# Substitutions in an antibody Fv against YaaA

The target was the bacterial S4 domain protein YaaA.

Target sequence: MSRVLCKWGGFIKDFVINGEFITLAQFLKEESIISSGGQAKWYLNENPVMLNGVLENRRGKKIHPGDQIVINKNLYNFIMG

Starting Fv, with each chain numbered sequentially: VH: EVQLQQSGPELVKPGASVKMSCKASGYTNLEIKMHWVKQKPGQGLEWIGYIVIEFDFTKYNEKFKGKATLTSDKSSSTAYMELSSLTSEDSAVYYCARLNPMDYWGQGTLVTVSA VL: DIVMTQSPATLSVTPGDRVSLSCRASQSIYDRLHWYRQKSHESPRLLIKYATTLESGIPSRFSGSGSGSDFTLSINSVEPEDVGVYYCQNTYGSSYTFGSGTKLEIK

Predicted complex (target, then binder):
Amino acid sequence: MSRVLCKWGGFIKDFVINGEFITLAQFLKEESIISSGGQAKWYLNENPVMLNGVLENRRGKKIHPGDQIVINKNLYNFIMG
Amino acid sequence: EVQLQQSGPELVKPGASVKMSCKASGYTNLEIKMHWVKQKPGQGLEWIGYIVIEFDFTKYNEKFKGKATLTSDKSSSTAYMELSSLTSEDSAVYYCARLNPMDYWGQGTLVTVSA
Amino acid sequence: DIVMTQSPATLSVTPGDRVSLSCRASQSIYDRLHWYRQKSHESPRLLIKYATTLESGIPSRFSGSGSGSDFTLSINSVEPEDVGVYYCQNTYGSSYTFGSGTKLEIK
Repeated sequence: MSRVLCKWGGFIKDFVINGEFITLAQFLKEESIISSGGQAKWYLNENPVMLNGVLENRRGKKIHPGDQIVINKNLYNFIMG
Repeated sequence: EVQLQQSGPELVKPGASVKMSCKASGYTNLEIKMHWVKQKPGQGLEWIGYIVIEFDFTKYNEKFKGKATLTSDKSSSTAYMELSSLTSEDSAVYYCARLNPMDYWGQGTLVTVSA
Repeated sequence: DIVMTQSPATLSVTPGDRVSLSCRASQSIYDRLHWYRQKSHESPRLLIKYATTLESGIPSRFSGSGSGSDFTLSINSVEPEDVGVYYCQNTYGSSYTFGSGTKLEIK
């Protein structure tokens, strides 16, 4: 996964999805934003996550290739494996 | 209310370049995709690419790499598209549209390439 | 690239008819399929998102069905204002491909 640092101190990163989708909780864990899936509900309750420009707080939300997530000025682009 | 206002029509000669704009107004999230779409007269819709204004991040349809260049100005909430080396095949209406799926569309910019 | 095939190319109907417009993807795109209508001299307008979800402000006579690679837009009683070209769009993966459109006409 490549990561591009932006002038405002955040980053832009491509995330490869192998298969149909990844859930929001699985993504947060895979990126080490949370340590376990159990933390997803608490994390999302306190930290805004924008999925394709819309606030998303459901840990089971399916994310597909072509989607984008923004967390704390970091942009993730989801792409096919 | 979100509105996308596009620049006026352009009449240009073959070989020239044209730069058009799409200004977002109302409460808008600059962290989302602003798409550009081509429609030749009497024909269908063709996706060109998008820019995420807040991140100055672009993605292009491979067909339009080298033809289209997407830029933005965060302070004015404006996206730009420049088309280079114009030919008659570039004569079309060009739309900007936000999000995925595209819930708001600009009114379109007519580009006419005339010898 | 994912190719979106729409049929028929043109559909001529009488007000009140029930109609169905077909859109097929060259591979599975799951539910990442959206429908737009473009009236003459206007910008496209989103009708249905994620194959089946009616966009706010769109009349309930419109509905969408399908998943995977085979999708249908239905209008259960066509009205004169429904004239226009209907496009399906894939948003799965790295390209945002539109179908060629179905032109709906009233006799």

All structures and binding outcomes were computational predictions, and none was tested by experiment.

## CDR-L2 and the target surface around Trp8

The first variant, light-chain Y50K, replaced a tyrosine that only grazed target Asn52. Predicted binding was weaker than for the starting design, which remained the template. The new lysine lay near target Lys61, so repulsion between like charges was a likely cause.

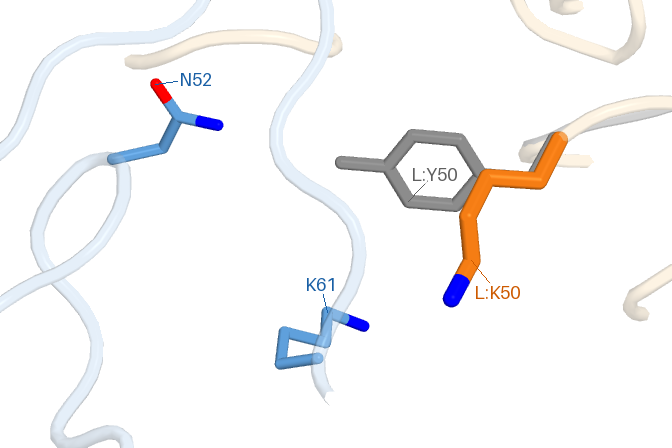
Light-chain Y50K beside target Asn52 and Lys61, with the old side chain in gray, the new one in orange and target residues in blue. Dashes in these pictures mark polar contacts in a single prediction; only those that persist from model to model count as bonds in the text.

The next variant combined heavy-chain I32Y + F55M with light-chain Y30L. Ile32 had rested on target Gly53 and Tyr30 on target Glu20, while Phe55 had nestled among target Trp8, Ile12, Val70, Lys73, Asn74 and Leu75. It was predicted to bind far more weakly. No reliable complex emerged, and this variant alone could not show which substitution was responsible.

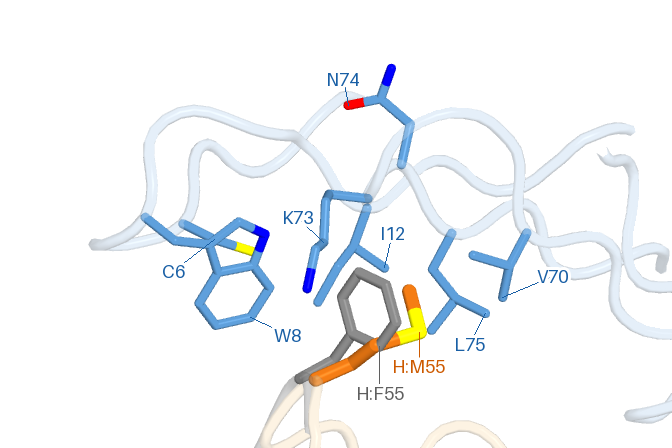
Heavy-chain F55M, superimposed on the template's pose, among target residues including Trp8, Ile12, Val70 and Leu75.

Heavy-chain F55Y added only a hydroxyl to the ring lying in that largely hydrophobic patch. Predicted binding weakened. Tyr55 still met target Trp8, Val70 and Leu75 but lost Ile12, Lys73 and Asn74, and heavy-chain Val52 took over from Phe57 in touching Leu75. The patch probably accommodated a polar group poorly, unsettling the ring.

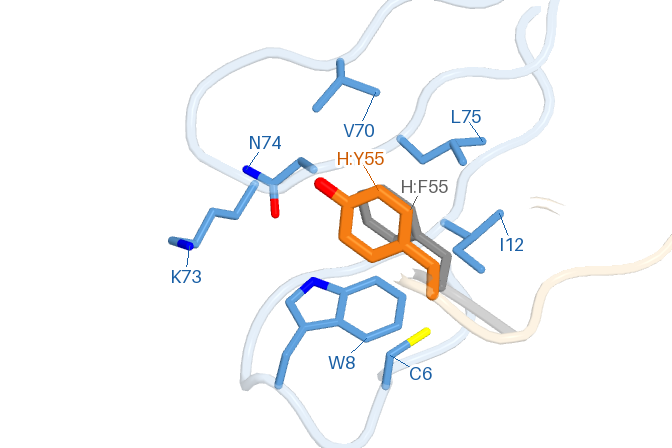
Heavy-chain F55Y with target Trp8, Ile12, Val70, Lys73, Asn74 and Leu75.

## Aromatic residues of CDR-L3, CDR-L1 and CDR-H2

Light-chain Y92V replaced a ring that lay against target His64, Pro65 and Met80. This variant was predicted to bind much more weakly, and its placement on the target was uncertain. A short, branched valine presumably could not cover the surface that tyrosine had spanned.

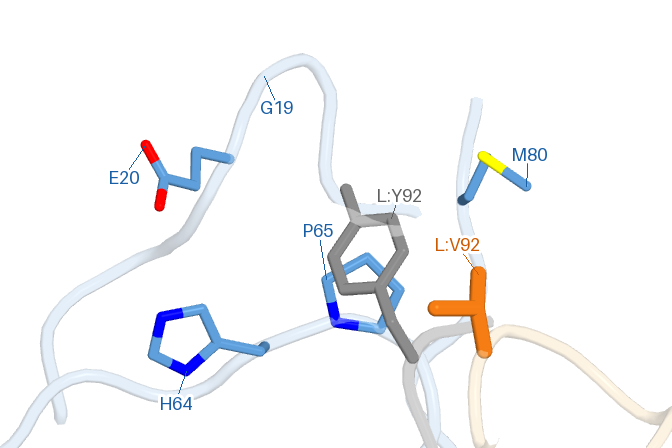
Light-chain Y92V near target His64, Pro65 and Met80.

Light-chain Y30L was then tested alone, removing the ring that leaned on target Glu20. Predicted binding fell sharply, again without a dependable model of the complex. Tyrosine's flat, polar-tipped side chain may have suited this charged edge better than leucine. This substitution could by itself have accounted for the earlier triple variant's result, leaving heavy-chain I32Y and F55M unresolved.

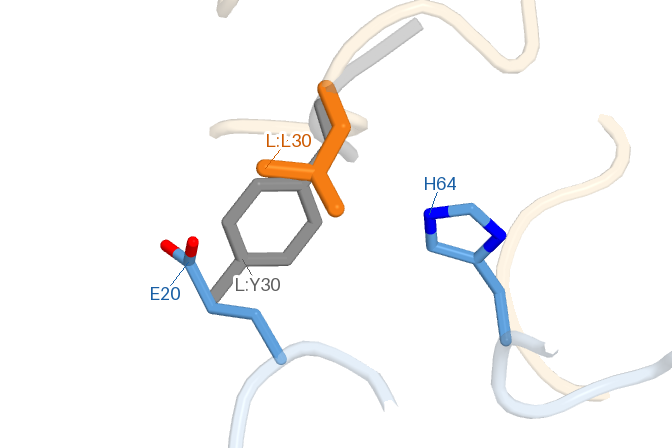
Light-chain Y30L near target Glu20 and His64.

Heavy-chain F57I exchanged the ring contacting target Ile12, Leu75 and Asn77 for an aliphatic side chain. Far weaker binding was predicted, and the Fv could not be positioned with confidence. Because isoleucine is also hydrophobic, the size and flatness of phenylalanine probably mattered.

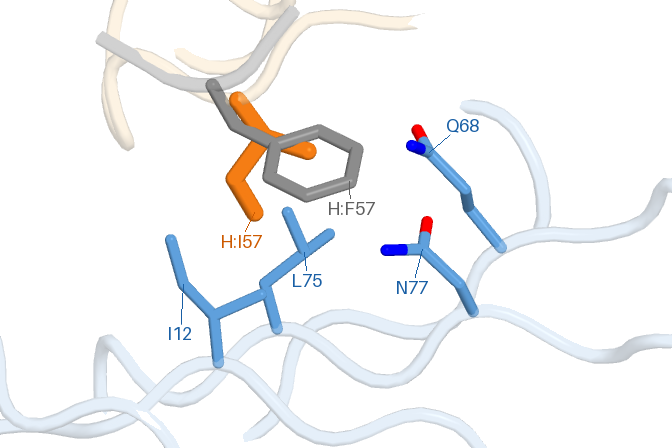
Heavy-chain F57I, superimposed on the template's pose, with target Ile12, Gln68, Leu75 and Asn77.

Light-chain Y92F + G93M altered both the tyrosine on target His64, Pro65 and Met80 and the adjacent glycine, whose backbone hydrogen-bonded to that of Pro65. The pair was predicted to bind much more weakly and yielded no trustworthy binding geometry. A side chain at position 93 may have crowded the backbone pairing, but the missing tyrosine hydroxyl could also have contributed.

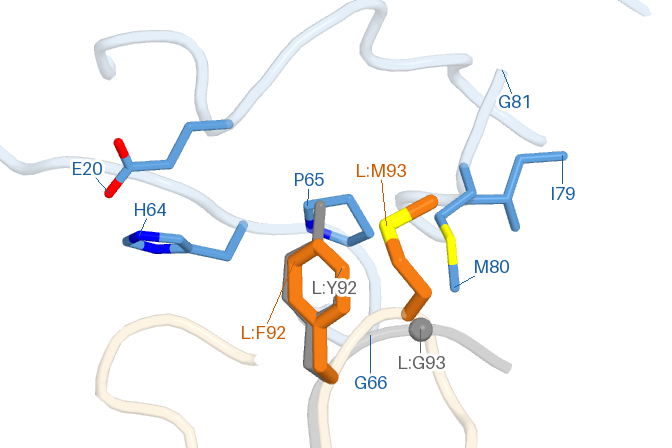
Light-chain Y92F + G93M, superimposed on the template's pose, near target His64, Pro65, Gly66 and Met80.

Heavy-chain F55R returned to the ring seated among target Trp8, Ile12, Val70, Leu75 and their neighbours. Predicted binding was weaker, and the orientation of the complex was unresolved. As with tyrosine, a polar group seemed ill suited to this patch, and the positive charge may also have been unfavorable near target Lys73.

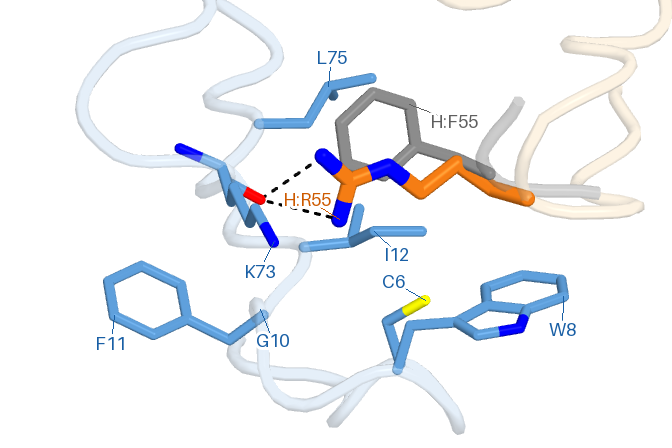
Heavy-chain F55R with target Trp8, Ile12, Lys73 and Leu75.

## Around target Gly66 and Gln68

Heavy-chain Y50H replaced a tyrosine hydrogen-bonded to target Gln68. Predicted binding was essentially unchanged, and the starting design stayed the template. Histidine preserved the hydrogen bond, which probably explained the tolerance. Elsewhere in the heavy chain, Lys33 moved its hydrogen bond from the target Gly66 backbone to Gln68, Asn100 gained contact with target Asn52, and Ile32 left target Gly53.

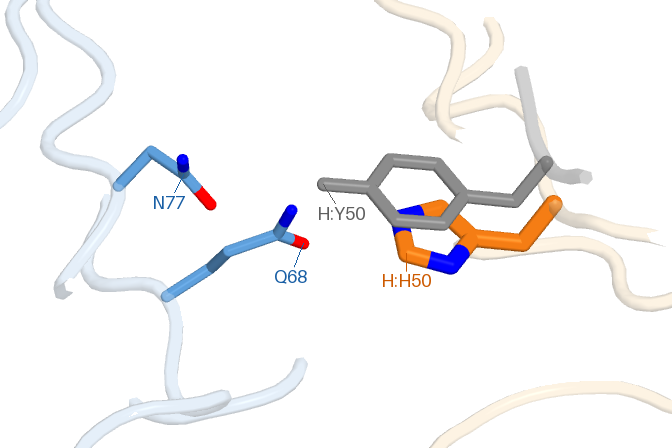
Heavy-chain Y50H beside target Gln68 and Asn77.

Light-chain T91V changed a threonine that only brushed target Pro65 and Gly66. The variant was predicted to bind about as tightly as the template and was not retained. The similarly sized valine was equally peripheral. The heavy-chain Ile32 contact with Gly53 and the Lys33 bond to Gly66 both disappeared, suggesting that neither was essential.

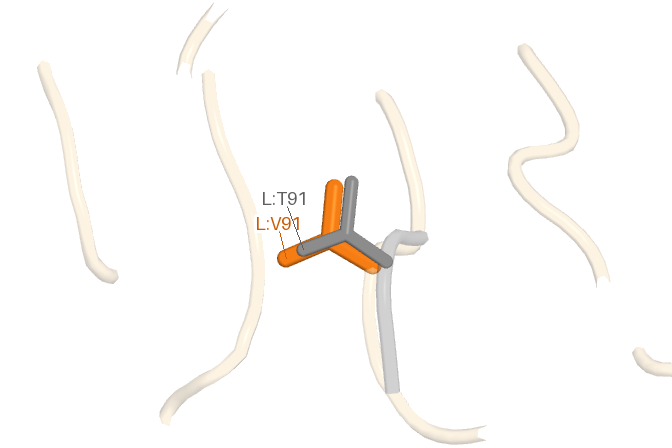
Light-chain T91V, with no target residue close enough to be drawn.

## CDR-H1, CDR-H3 and the target's Asn52–Gly53 loop

Heavy-chain E31G + I32A shortened the residues touching target Val70 and Gly53, respectively. Predicted binding was stronger, and this variant became the template. Gly31 and Ala32 made only glancing contacts, but other heavy-chain residues closed in: Asn29 on Gly53, Leu30 on Val70 and Tyr50 on Gln68. Phe57 lost contact with target Leu75. Removing bulk may have let CDR-H1 settle more closely, although the two substitutions were not separated.

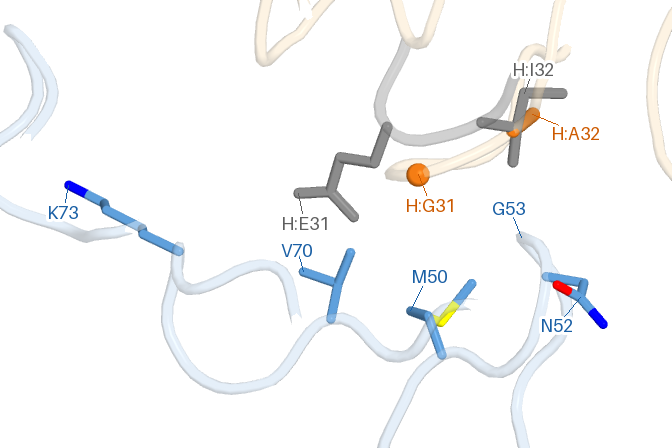
Heavy-chain E31G + I32A near target Met50, Asn52, Gly53 and Val70.

Heavy-chain K33Q replaced a lysine that hydrogen-bonded to the target Gly66 backbone and lay against Gln68. The variant was predicted to bind more tightly and was carried forward. Gln33 both touched and hydrogen-bonded to Gln68. Heavy-chain Phe57 regained Leu75, while Asn29 lost Gly53 and Tyr50 lost its packing against Gln68. A neutral amide can both donate and accept hydrogen bonds, and probably matched the target glutamine without the cost of burying a charge.

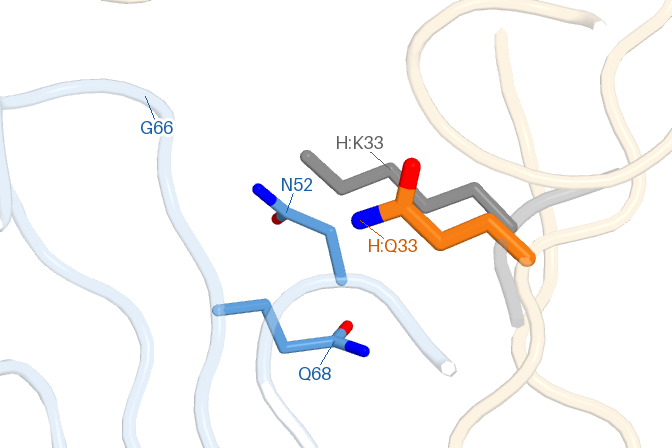
Heavy-chain K33Q with target Asn52, Gly66 and Gln68.

Heavy-chain L99G + N100L was combined with light-chain Y96F. Leu99 had contacted target Gly53, Asn100 had contacted Asn52, and Tyr96 had hydrogen-bonded to the Gly66 backbone. Stronger binding was predicted, making this the new template. Gly99 had no persistent target contact, Leu100 lay against Asn52, Phe96 rested on Gly66, and heavy-chain Asn29 returned to Gly53. Nonpolar packing may have compensated for the lost hydrogen bond, but no single substitution could be credited.

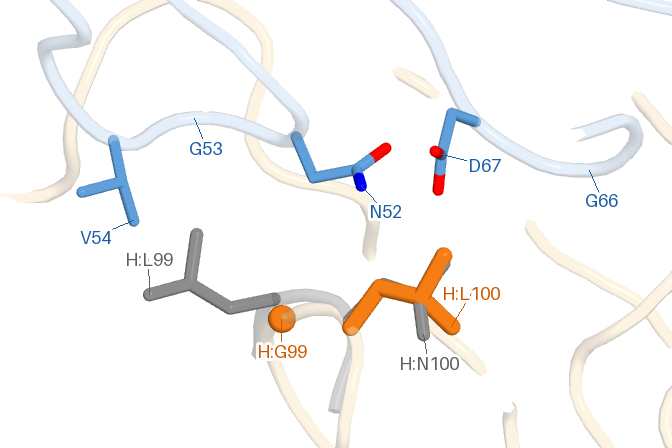
Heavy-chain L99G + N100L near target Asn52, Gly53, Val54, Gly66 and Asp67.

## Contacts shared between the two chains

Heavy-chain N29F was paired with light-chain Y30R. In the template, Asn29 touched target Met50 and Gly53 and hydrogen-bonded to the Gly53 backbone, while Tyr30 met target Glu20 and His64. Predicted binding was weaker, so the template was kept. Phe29 preserved the packing but lost the hydrogen bond. Arg30 added contact with target Phe21, a salt bridge to Glu20 and a hydrogen bond to His64, and light-chain Tyr92 bonded to the Glu20 backbone. However, Arg30 also approached target Lys62. That repulsion, the lost Asn29 bond or the loss of the Tyr30 ring may have outweighed the new interactions.

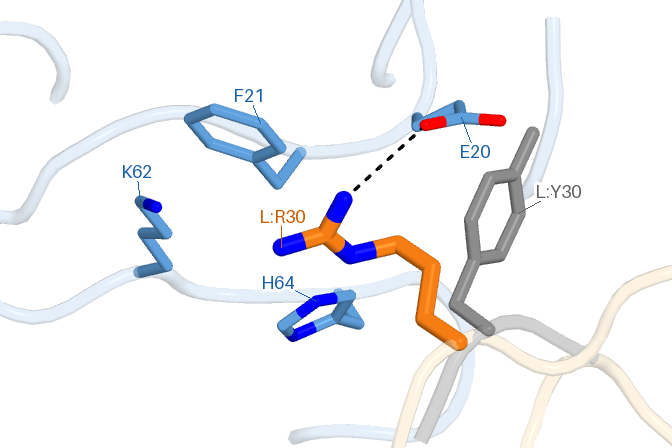
Light-chain Y30R with target Glu20, Phe21, Lys62 and His64.

Heavy-chain V52L and light-chain F96H changed residues resting on target Leu75 and Gly66, respectively. Predicted binding stayed about the same, and the pair was not adopted. Leu52 reached target Gln68 as well as Leu75, whereas His96 only skimmed Gly66. Heavy-chain Phe55 lost target Ile12 and Asn74, and light-chain Tyr92 lost His64. Gains and losses may have cancelled.

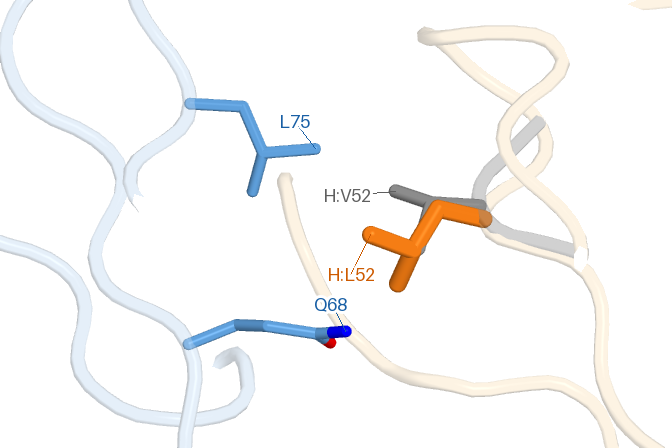
Heavy-chain V52L beside target Gln68 and Leu75.

## The interface as a whole

The best design carried heavy-chain E31G + I32A + K33Q + L99G + N100L and light-chain Y96F. It was predicted to bind far more tightly than the starting Fv, with a confidently modelled interface.

Final sequence: VH: EVQLQQSGPELVKPGASVKMSCKASGYTNLGAQMHWVKQKPGQGLEWIGYIVIEFDFTKYNEKFKGKATLTSDKSSSTAYMELSSLTSEDSAVYYCARGLPMDYWGQGTLVTVSA VL: DIVMTQSPATLSVTPGDRVSLSCRASQSIYDRLHWYRQKSHESPRLLIKYATTLESGIPSRFSGSGSGSDFTLSINSVEPEDVGVYYCQNTYGSSFTFGSGTKLEIK

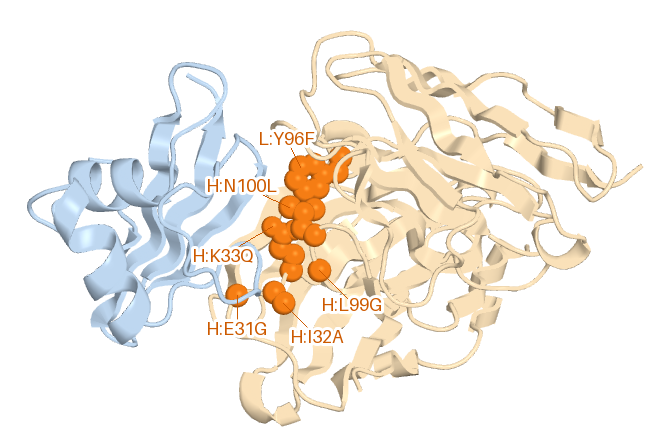
The final complex, with the target in pale blue, the binder in pale orange and side chains that differ from the start as orange spheres.

The predictions favored aromatic anchors on both chains. Heavy-chain Phe55 and Phe57 covered the target's hydrophobic surface around Trp8, Ile12, Val70 and Leu75, while light-chain Tyr30 and Tyr92 covered Glu20, His64, Pro65 and Met80. Beside them, light-chain Gly93 kept its backbone bond to Pro65, and light-chain Arg32 kept a salt bridge to target Asp67, although Arg32 was never varied.

Target Gln68 was best served by neutral hydrogen-bonding partners: glutamine at heavy-chain 33 and tyrosine or histidine at heavy-chain 50. Near target Gly53, the predictions favored small residues at heavy-chain 31, 32 and 99, with Asn29 bonding to the target backbone. Nonpolar heavy-chain Leu100 and light-chain Phe96 accompanied them, though these preferences came from combined substitutions.

The predictions argued against aliphatic replacements for the anchoring rings, polar or charged groups at heavy-chain 55, and positive charge near target Lys61 and possibly Lys62.